Interviewer: The target is a mannose-6-phosphate isomerase type II C-terminal domain-containing protein from Thermoprotei. Its sequence: MIPRRIIDQAAKVSFSGDFIVFELYRKFIKRKRSLRINSIIIKPGKKIERNIERNYEHIYYVVEGVGKVECPELGKTMLLEPLLLMYIPVALKHTITNTGTTNLHIIDLILVG

The starting 83-residue minibinder: DEDEDEDEDEDDEEELAIAYDQRRRALRKLQRNFGFLINARFVFLDDVDPEVERLMRARAAAALRALEEVLRKEERREERRRR

This is the structural model for those sequences.
Amino acid sequence: MIPRRIIDQAAKVSFSGDFIVFELYRKFIKRKRSLRINSIIIKPGKKIERNIERNYEHIYYVVEGVGKVECPELGKTMLLEPLLLMYIPVALKHTITNTGTTNLHIIDLILVG
Amino acid sequence: DEDEDEDEDEDDEEELAIAYDQRRRALRKLQRNFGFLINARFVFLDDVDPEVERLMRARAAAALRALEEVLRKEERREERRRR
């Protein structure tokens, strides 16, 4: 039986048939600055669309799997593979696609402020 | 807006058990791969000013230290759950 406290933490993230996002860590720093760390797991061949808030920056780290990040505004596509940290600036819309045959597990380091 | 409360109760116990298990699995994978995380290459989608790259590397390092703390807390919880 899972304690209700754990249930509330898990419910702070989104769920889909294509992907799951979990919150692992959140800390407020002075003046509305914060650090949040989420885990994103995308099923093979599936994708998650990211509409990035104006003041949120992201750093993606690939734990396992392979994929790609596509950014239409820049006309760029970058491959995701283990051992990479990828920076996404504020307000840059992009799509993360799992191009492999196993789950794509990414750590999303969310920097606010 | 207040009608959102009526949708909360469907299959919550099963969803929460699945979410908890997936969170634990994700944390264990991070624990096994943490050494690779601290040696990861930093890449950018577009060319960036060297000062921006330096700042983002420093912020990434700070975020990685926070992640290390999360992983250590989970290790202690796993030890307490073992017989």
């Amino acid at each position: 039986m899972i304690p209700r406290r754990i249930i509330d933490q898990a419910a702070k993230v989104s769920f889909s048939g294509d992907f799951i996002v979990f919150e692992l860590y959140r800390k407020f720093i002075k003046r509305k600055r914060s650090l949040r760390i989420n885990s994103i797991i995308i099923k093979p061949g599936k994708k998650i669309e990211r509409n990035i808030e104006r003041n949120y920056e992201h750093i993606y780290y690939v734990v396992e799997g392979v994929g790609k990040v596509e950014c239409p505004e820049l006309g760029k596509t970058m491959l995701l593979e283990p051992l990479l940290l990828m920076y996404i600036p504020v307000a840059l819309k992009h799509t993360i696609t799992n191009t492999g045959t196993t789950n794509l597990h990414i750590i999303d380091l969310i920097l606010v402020g | 807006d207040e009608d959102e409360d009526e949708d909360e109760d469907e299959d919550d116990e099963e969803e929460l058990a699945i979410a908890y298990d997936q969170r634990r699995r994700a944390l264990r994978k991070l624990q096994r791969n943490f050494g690779f995380l601290i040696n990861a290459r930093f890449v950018f989608l577009d060319d960036v000013d060297p000062e921006v790259e330096r700042l983002m590397r420093a912020r990434a390092a700070a975020a990685l230290r926070a992640l290390e703390e999360v992983l250590r807390k989970e290790e202690r919880r796993e030890e307490r759950r073992r017989r």

What is the site like?

Designer: Mostly hydrophobic strands with some charged residues, met by the binder's two helices and connecting loop. All structures and binding effects here are predictions and may be mistaken.

Interviewer: Binder V70, in helix 2, touches target Y25. What does V70S do?

Designer: It is predicted to improve binding and becomes the working design. Serine still touches Y25, while contacts elsewhere rearrange, so the cause is unclear.

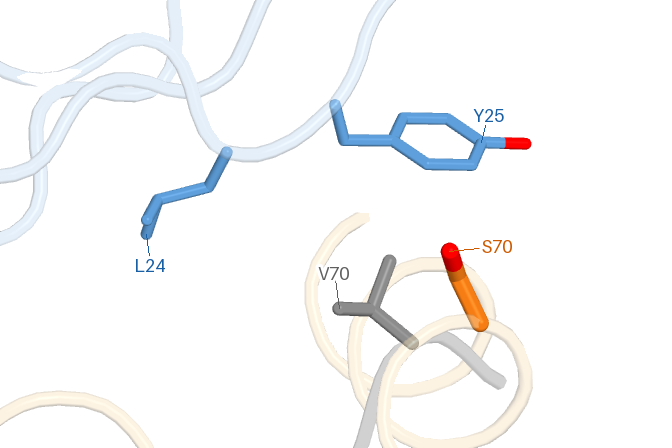
V70S beside target L24 and Y25, with the old side chain gray, the new orange and target residues blue. Dashes in these pictures mark polar contacts in a single prediction; some don't hold up in repeat predictions, and the text doesn't count them.

Interviewer: In helix 1, L16 meets target I7 and A19 meets target F22. What about L16A with A19D?

Designer: Predicted affinity is essentially unchanged, so neither is kept. The binder shifts and both positions lose steady contact, suggesting those contacts are dispensable at this stage.

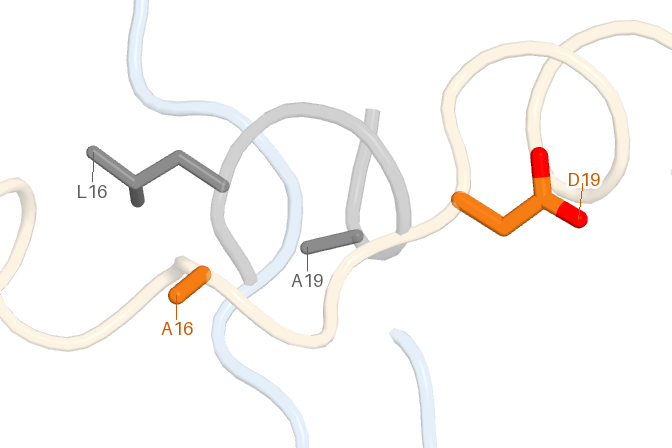
L16A and A19D, with the old binder overlaid on the new pose.

Interviewer: Next, L37F with F42Y. L37 in helix 1 contacts target Y61 and L85; loop residue F42 contacts target I59, L85, M86 and Y87.

Designer: The variant underperforms badly in silico, with no reliable placement. Extra bulk or a hydroxyl may not fit this hydrophobic patch, but neither substitution can be singled out.

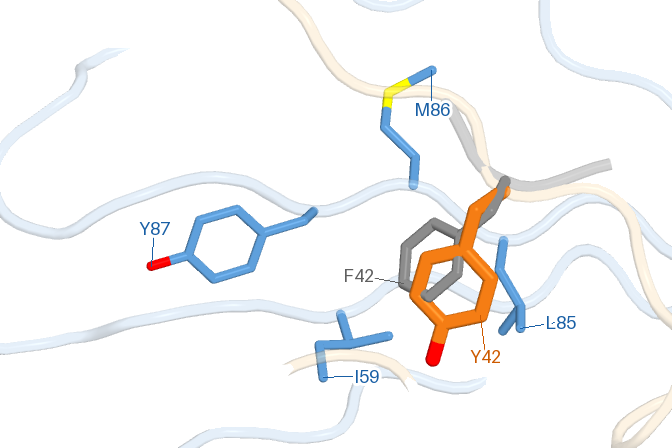
F42Y among target I59, L85, M86 and Y87.

Interviewer: And L37A with R23Q, where helix 1's R23 touches target L24?

Designer: The modelled interaction gets stronger, and both join the working design. Q23 lies against target I20, F22 and I41 and hydrogen-bonds to target S39, while A37 retains target Y61. A neutral amide plausibly suits this mostly nonpolar spot, though the pair shares the credit.

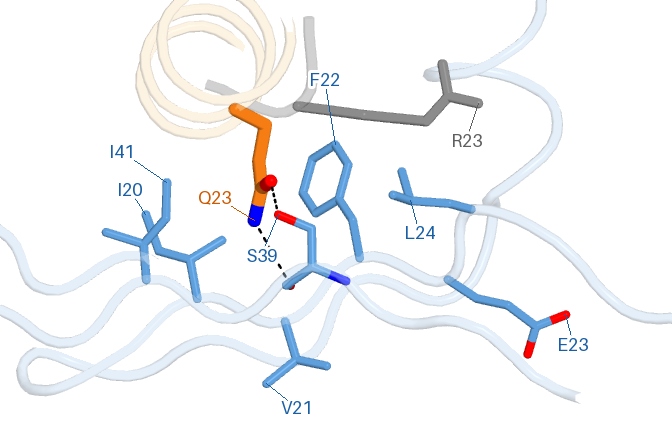
R23Q near target I20, F22, S39 and I41.

Interviewer: E74 in helix 2 touches target P3, R5 and I6, forming a salt bridge with R5. How does E74H fare?

Designer: Predicted affinity is much lower. Histidine keeps only I6 and the binder moves, probably because the charge pairing is gone.

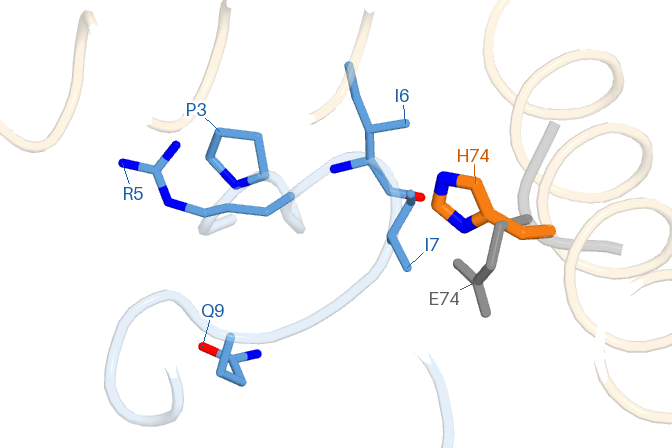
E74H near target P3, R5 and I6.

Interviewer: What about A17R, at a helix 1 position without steady target contact?

Designer: It is predicted to impair binding severely. Arginine finds no lasting partner either. Binder N33 loses its hydrogen bond to target Y61, but local contacts don't explain why.

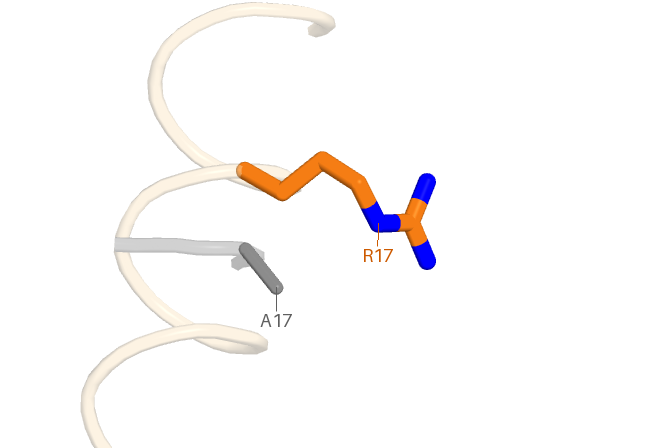
A17R, with the old binder overlaid on the new pose.

Interviewer: M56 in helix 2 rests against target Y87. What happens with M56L?

Designer: The modelled interaction gets weaker. Leucine still reaches Y87, but its branched shape may fit the ring less well than flexible methionine.

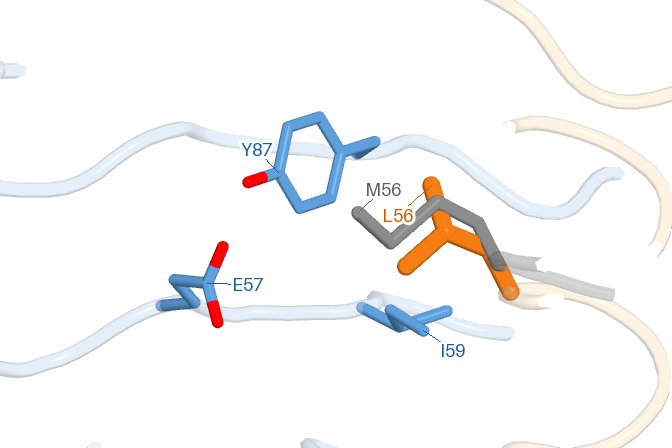
M56L beside target E57, I59 and Y87.

Interviewer: Now E6G with R77E. Loop residue E6 has no steady contact, and R77 in helix 2 sits near the target's positively charged R5.

Designer: The variant performs about equally in silico and isn't adopted. Neither new residue holds a contact, so relieving that repulsion apparently adds little.

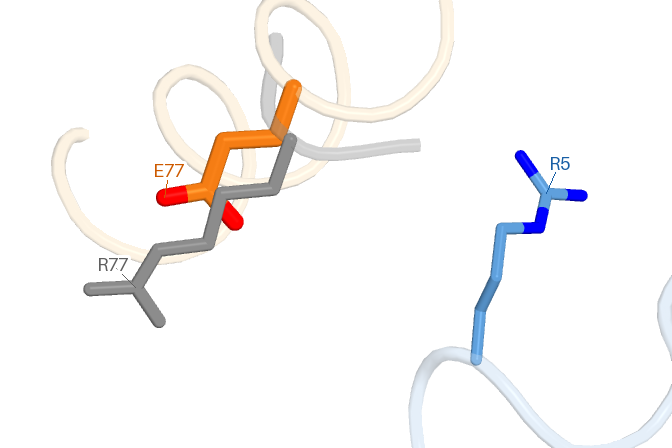
R77E near target R5.

Interviewer: Loop residue L45 touches target M78, P89 and L92, and its backbone hydrogen-bonds to target K76. What does L45A do?

Designer: Predicted affinity is lower. Alanine keeps M78 and K76 and adds a backbone bond to target Y87, but seems too short for P89 and L92. Binder D46 also loses its salt bridge to K76.

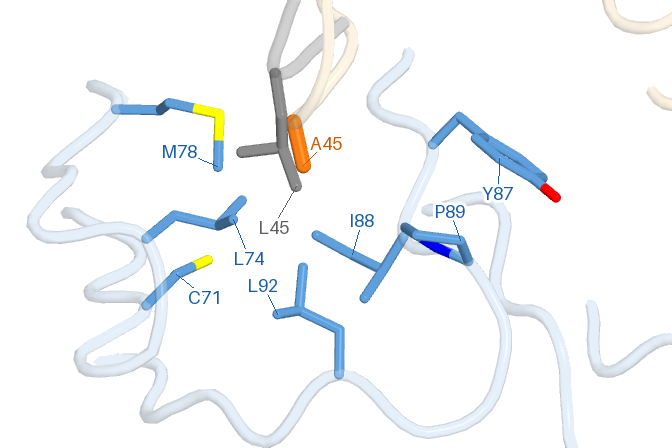
L45A among target M78, Y87, P89 and L92.

Interviewer: A19 now touches target I20. And A19T?

Designer: The modelled interaction gets far weaker. Threonine makes no steady contact, and the binder shifts. Its branching may disturb the helix; size alone is a doubtful explanation, since aspartate was tolerated earlier alongside L16A.

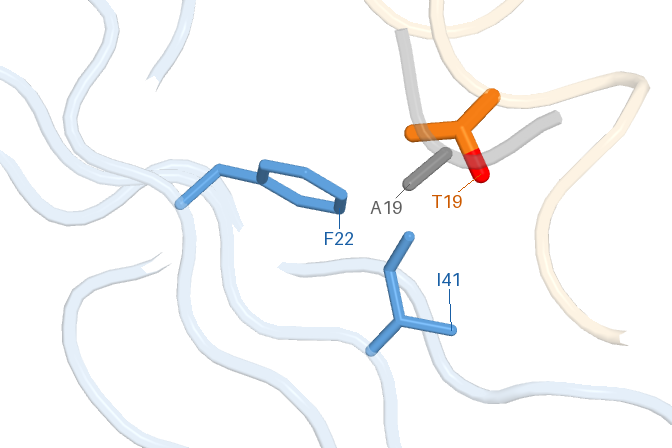
A19T near target F22 and I41, with the old binder overlaid on the new pose.

Interviewer: What about Q23F, replacing the glutamine that bonds to target S39 amid I20, F22 and I41?

Designer: It underperforms heavily in silico, and no dependable binding arrangement emerges. Phenylalanine cannot make those hydrogen bonds and may crowd the site.

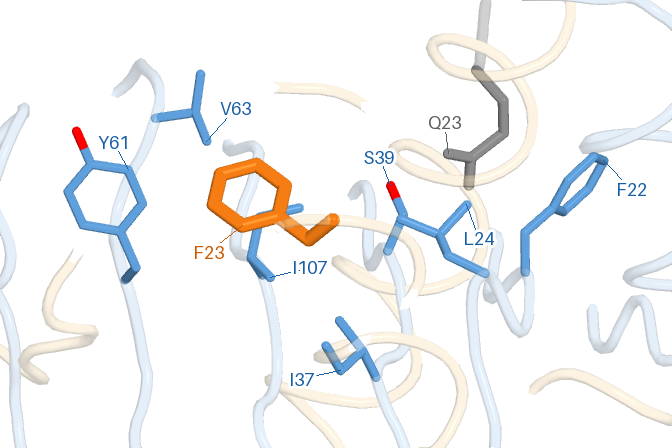
Q23F overlaid on the earlier pose, near target F22, L24 and S39.

Interviewer: L30 in helix 1 contacts target Y61, V63 and I107. How does L30S fare?

Designer: Predicted affinity is higher, and it enters the working design. Serine hydrogen-bonds to Y61, and the binder resettles: its E15 pairs with target K43, and its L16 reaches target I20 and F22. These gains probably outweigh the lost hydrophobic contact.

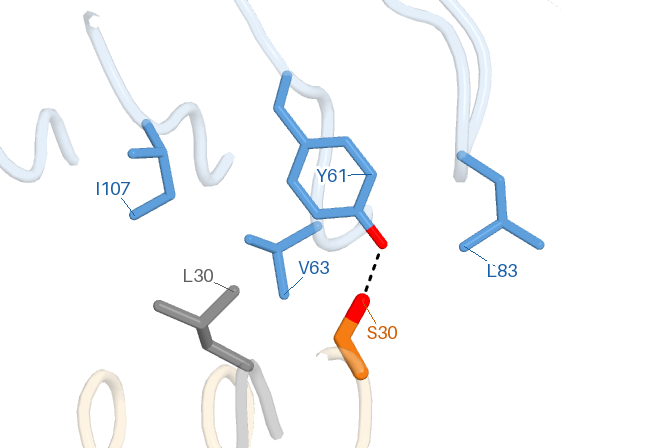
L30S beside target Y61, V63 and I107.

Interviewer: A26 in helix 1 only grazes target V63, E64 and H105. What does A26L do?

Designer: It is predicted to impair binding greatly. Leucine presses against E64 and H105, while binder S30 loses its bonds to target Y61. The bulk may wedge the helix out of position.

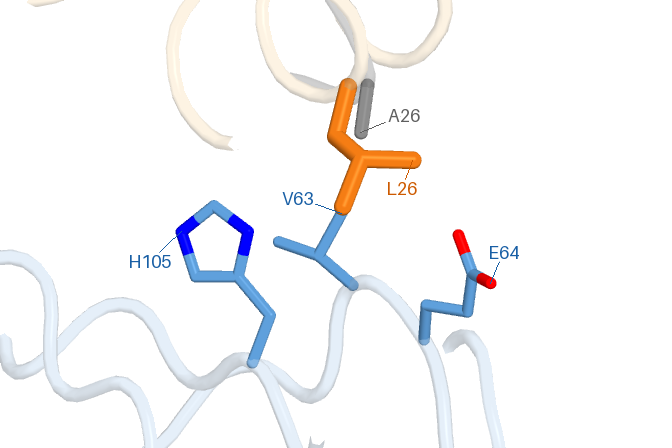
A26L beside target V63, E64 and H105.

Interviewer: Y20 in helix 1 leans on target F22. And Y20R?

Designer: Predicted affinity holds roughly level, so tyrosine stays. Arginine keeps F22 and bonds to the backbone of target A11, suggesting a ring is unnecessary here.

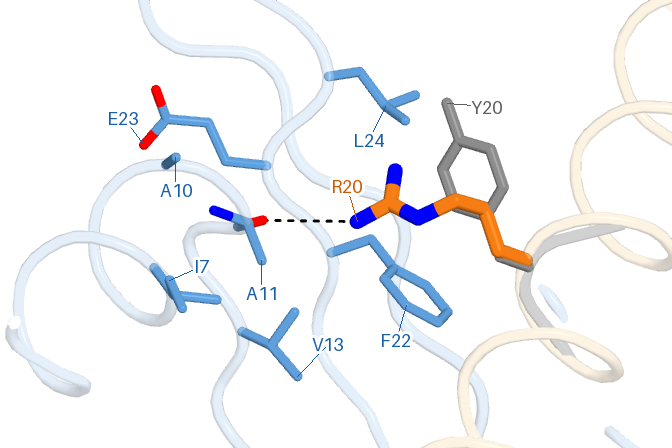
Y20R near target A11 and F22.

Interviewer: What about M56L in the current working design, where methionine still meets target Y87?

Designer: Again it underperforms in silico. Leucine touches target I59 as well as Y87, but binder S30 loses its bonds to target Y61. Shape seems to matter more than added contact.

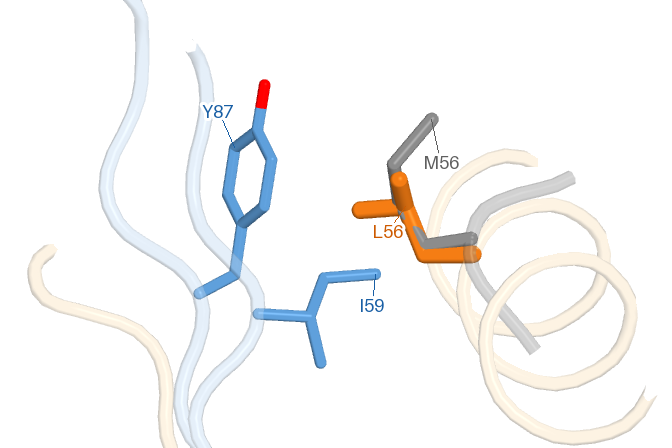
M56L beside target I59 and Y87.

Interviewer: Loop residue R41 forms a salt bridge with target E81 and pairs its backbone with target L85. What happens with R41M?

Designer: Predicted affinity falls sharply, with no trustworthy placement. Methionine could still offer the backbone bond, so the missing charge is the likelier cause.

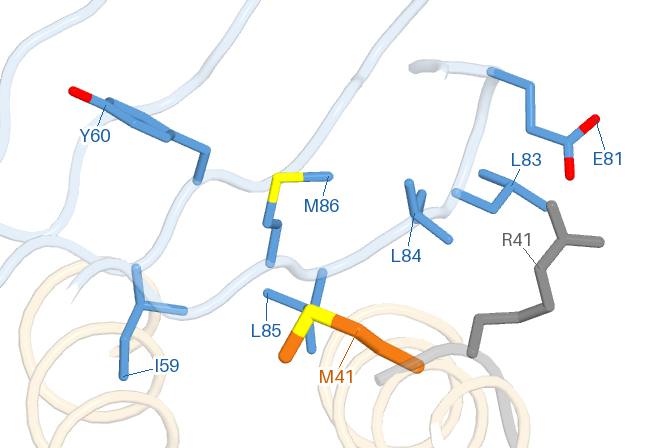
R41M overlaid on the earlier pose, near target E81 and L85.

Interviewer: Q23 now touches target F22, I41 and H105 and bonds to S39. What about Q23R?

Designer: The modelled interaction gets much weaker. Arginine lies against target F22 and L24 without the S39 bond, and the binder shifts, breaking its E15 salt bridge with target K43. This supports glutamine contributing to the earlier paired gain.

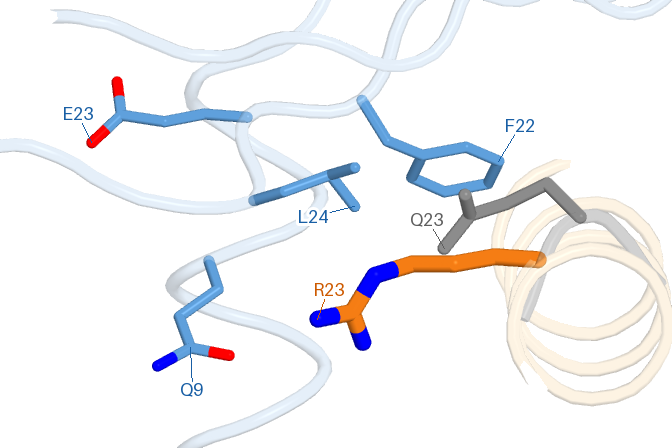
Q23R near target F22 and L24, with the old binder overlaid on the new pose.

Interviewer: Which design comes out best?

Designer: The one carrying R23Q, L30S, L37A and V70S. It far outperforms the start in silico, with a confidently predicted interface. Its sequence: DEDEDEDEDEDDEEELAIAYDQQRRALRKSQRNFGFAINARFVFLDDVDPEVERLMRARAAAALRALEESLRKEERREERRRR

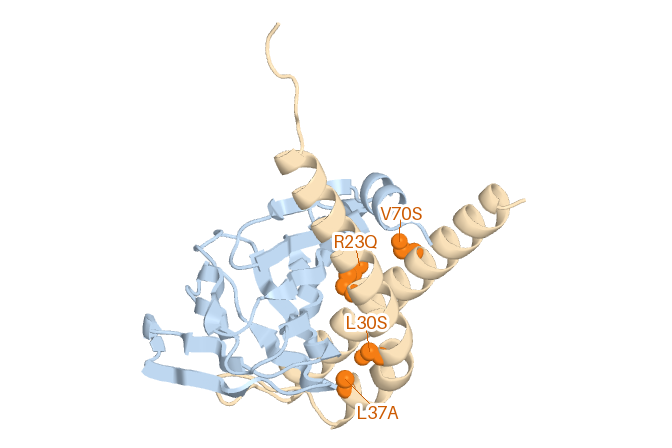
The final complex, target pale blue and binder pale orange, with changed side chains as orange spheres.

Interviewer: So what does this target want from a binder?

Designer: In helix 1, the predictions favor glutamine at 23 and serine at 30, hydrogen-bonding to target S39 and Y61, with alanine at 19, 26 and 37. The loop pairs its backbone with target L85 and Y87. It appears to need a positive charge at 41 for target E81 and a sizable hydrophobic residue at 45, while binder F42 covers target I59, L85 and Y87. Helix 2 does best with methionine at 56 against target Y87, serine at 70 and glutamate at 74, although the glutamate's salt bridge is not among the final contacts.

The predictions argue against arginine at 17, threonine at 19, phenylalanine or arginine at 23, bulk at 26, and enlarging 37 and 42 together. Although the site is largely hydrophobic, they favor compact polar side chains where the target offers a hydrogen-bond partner.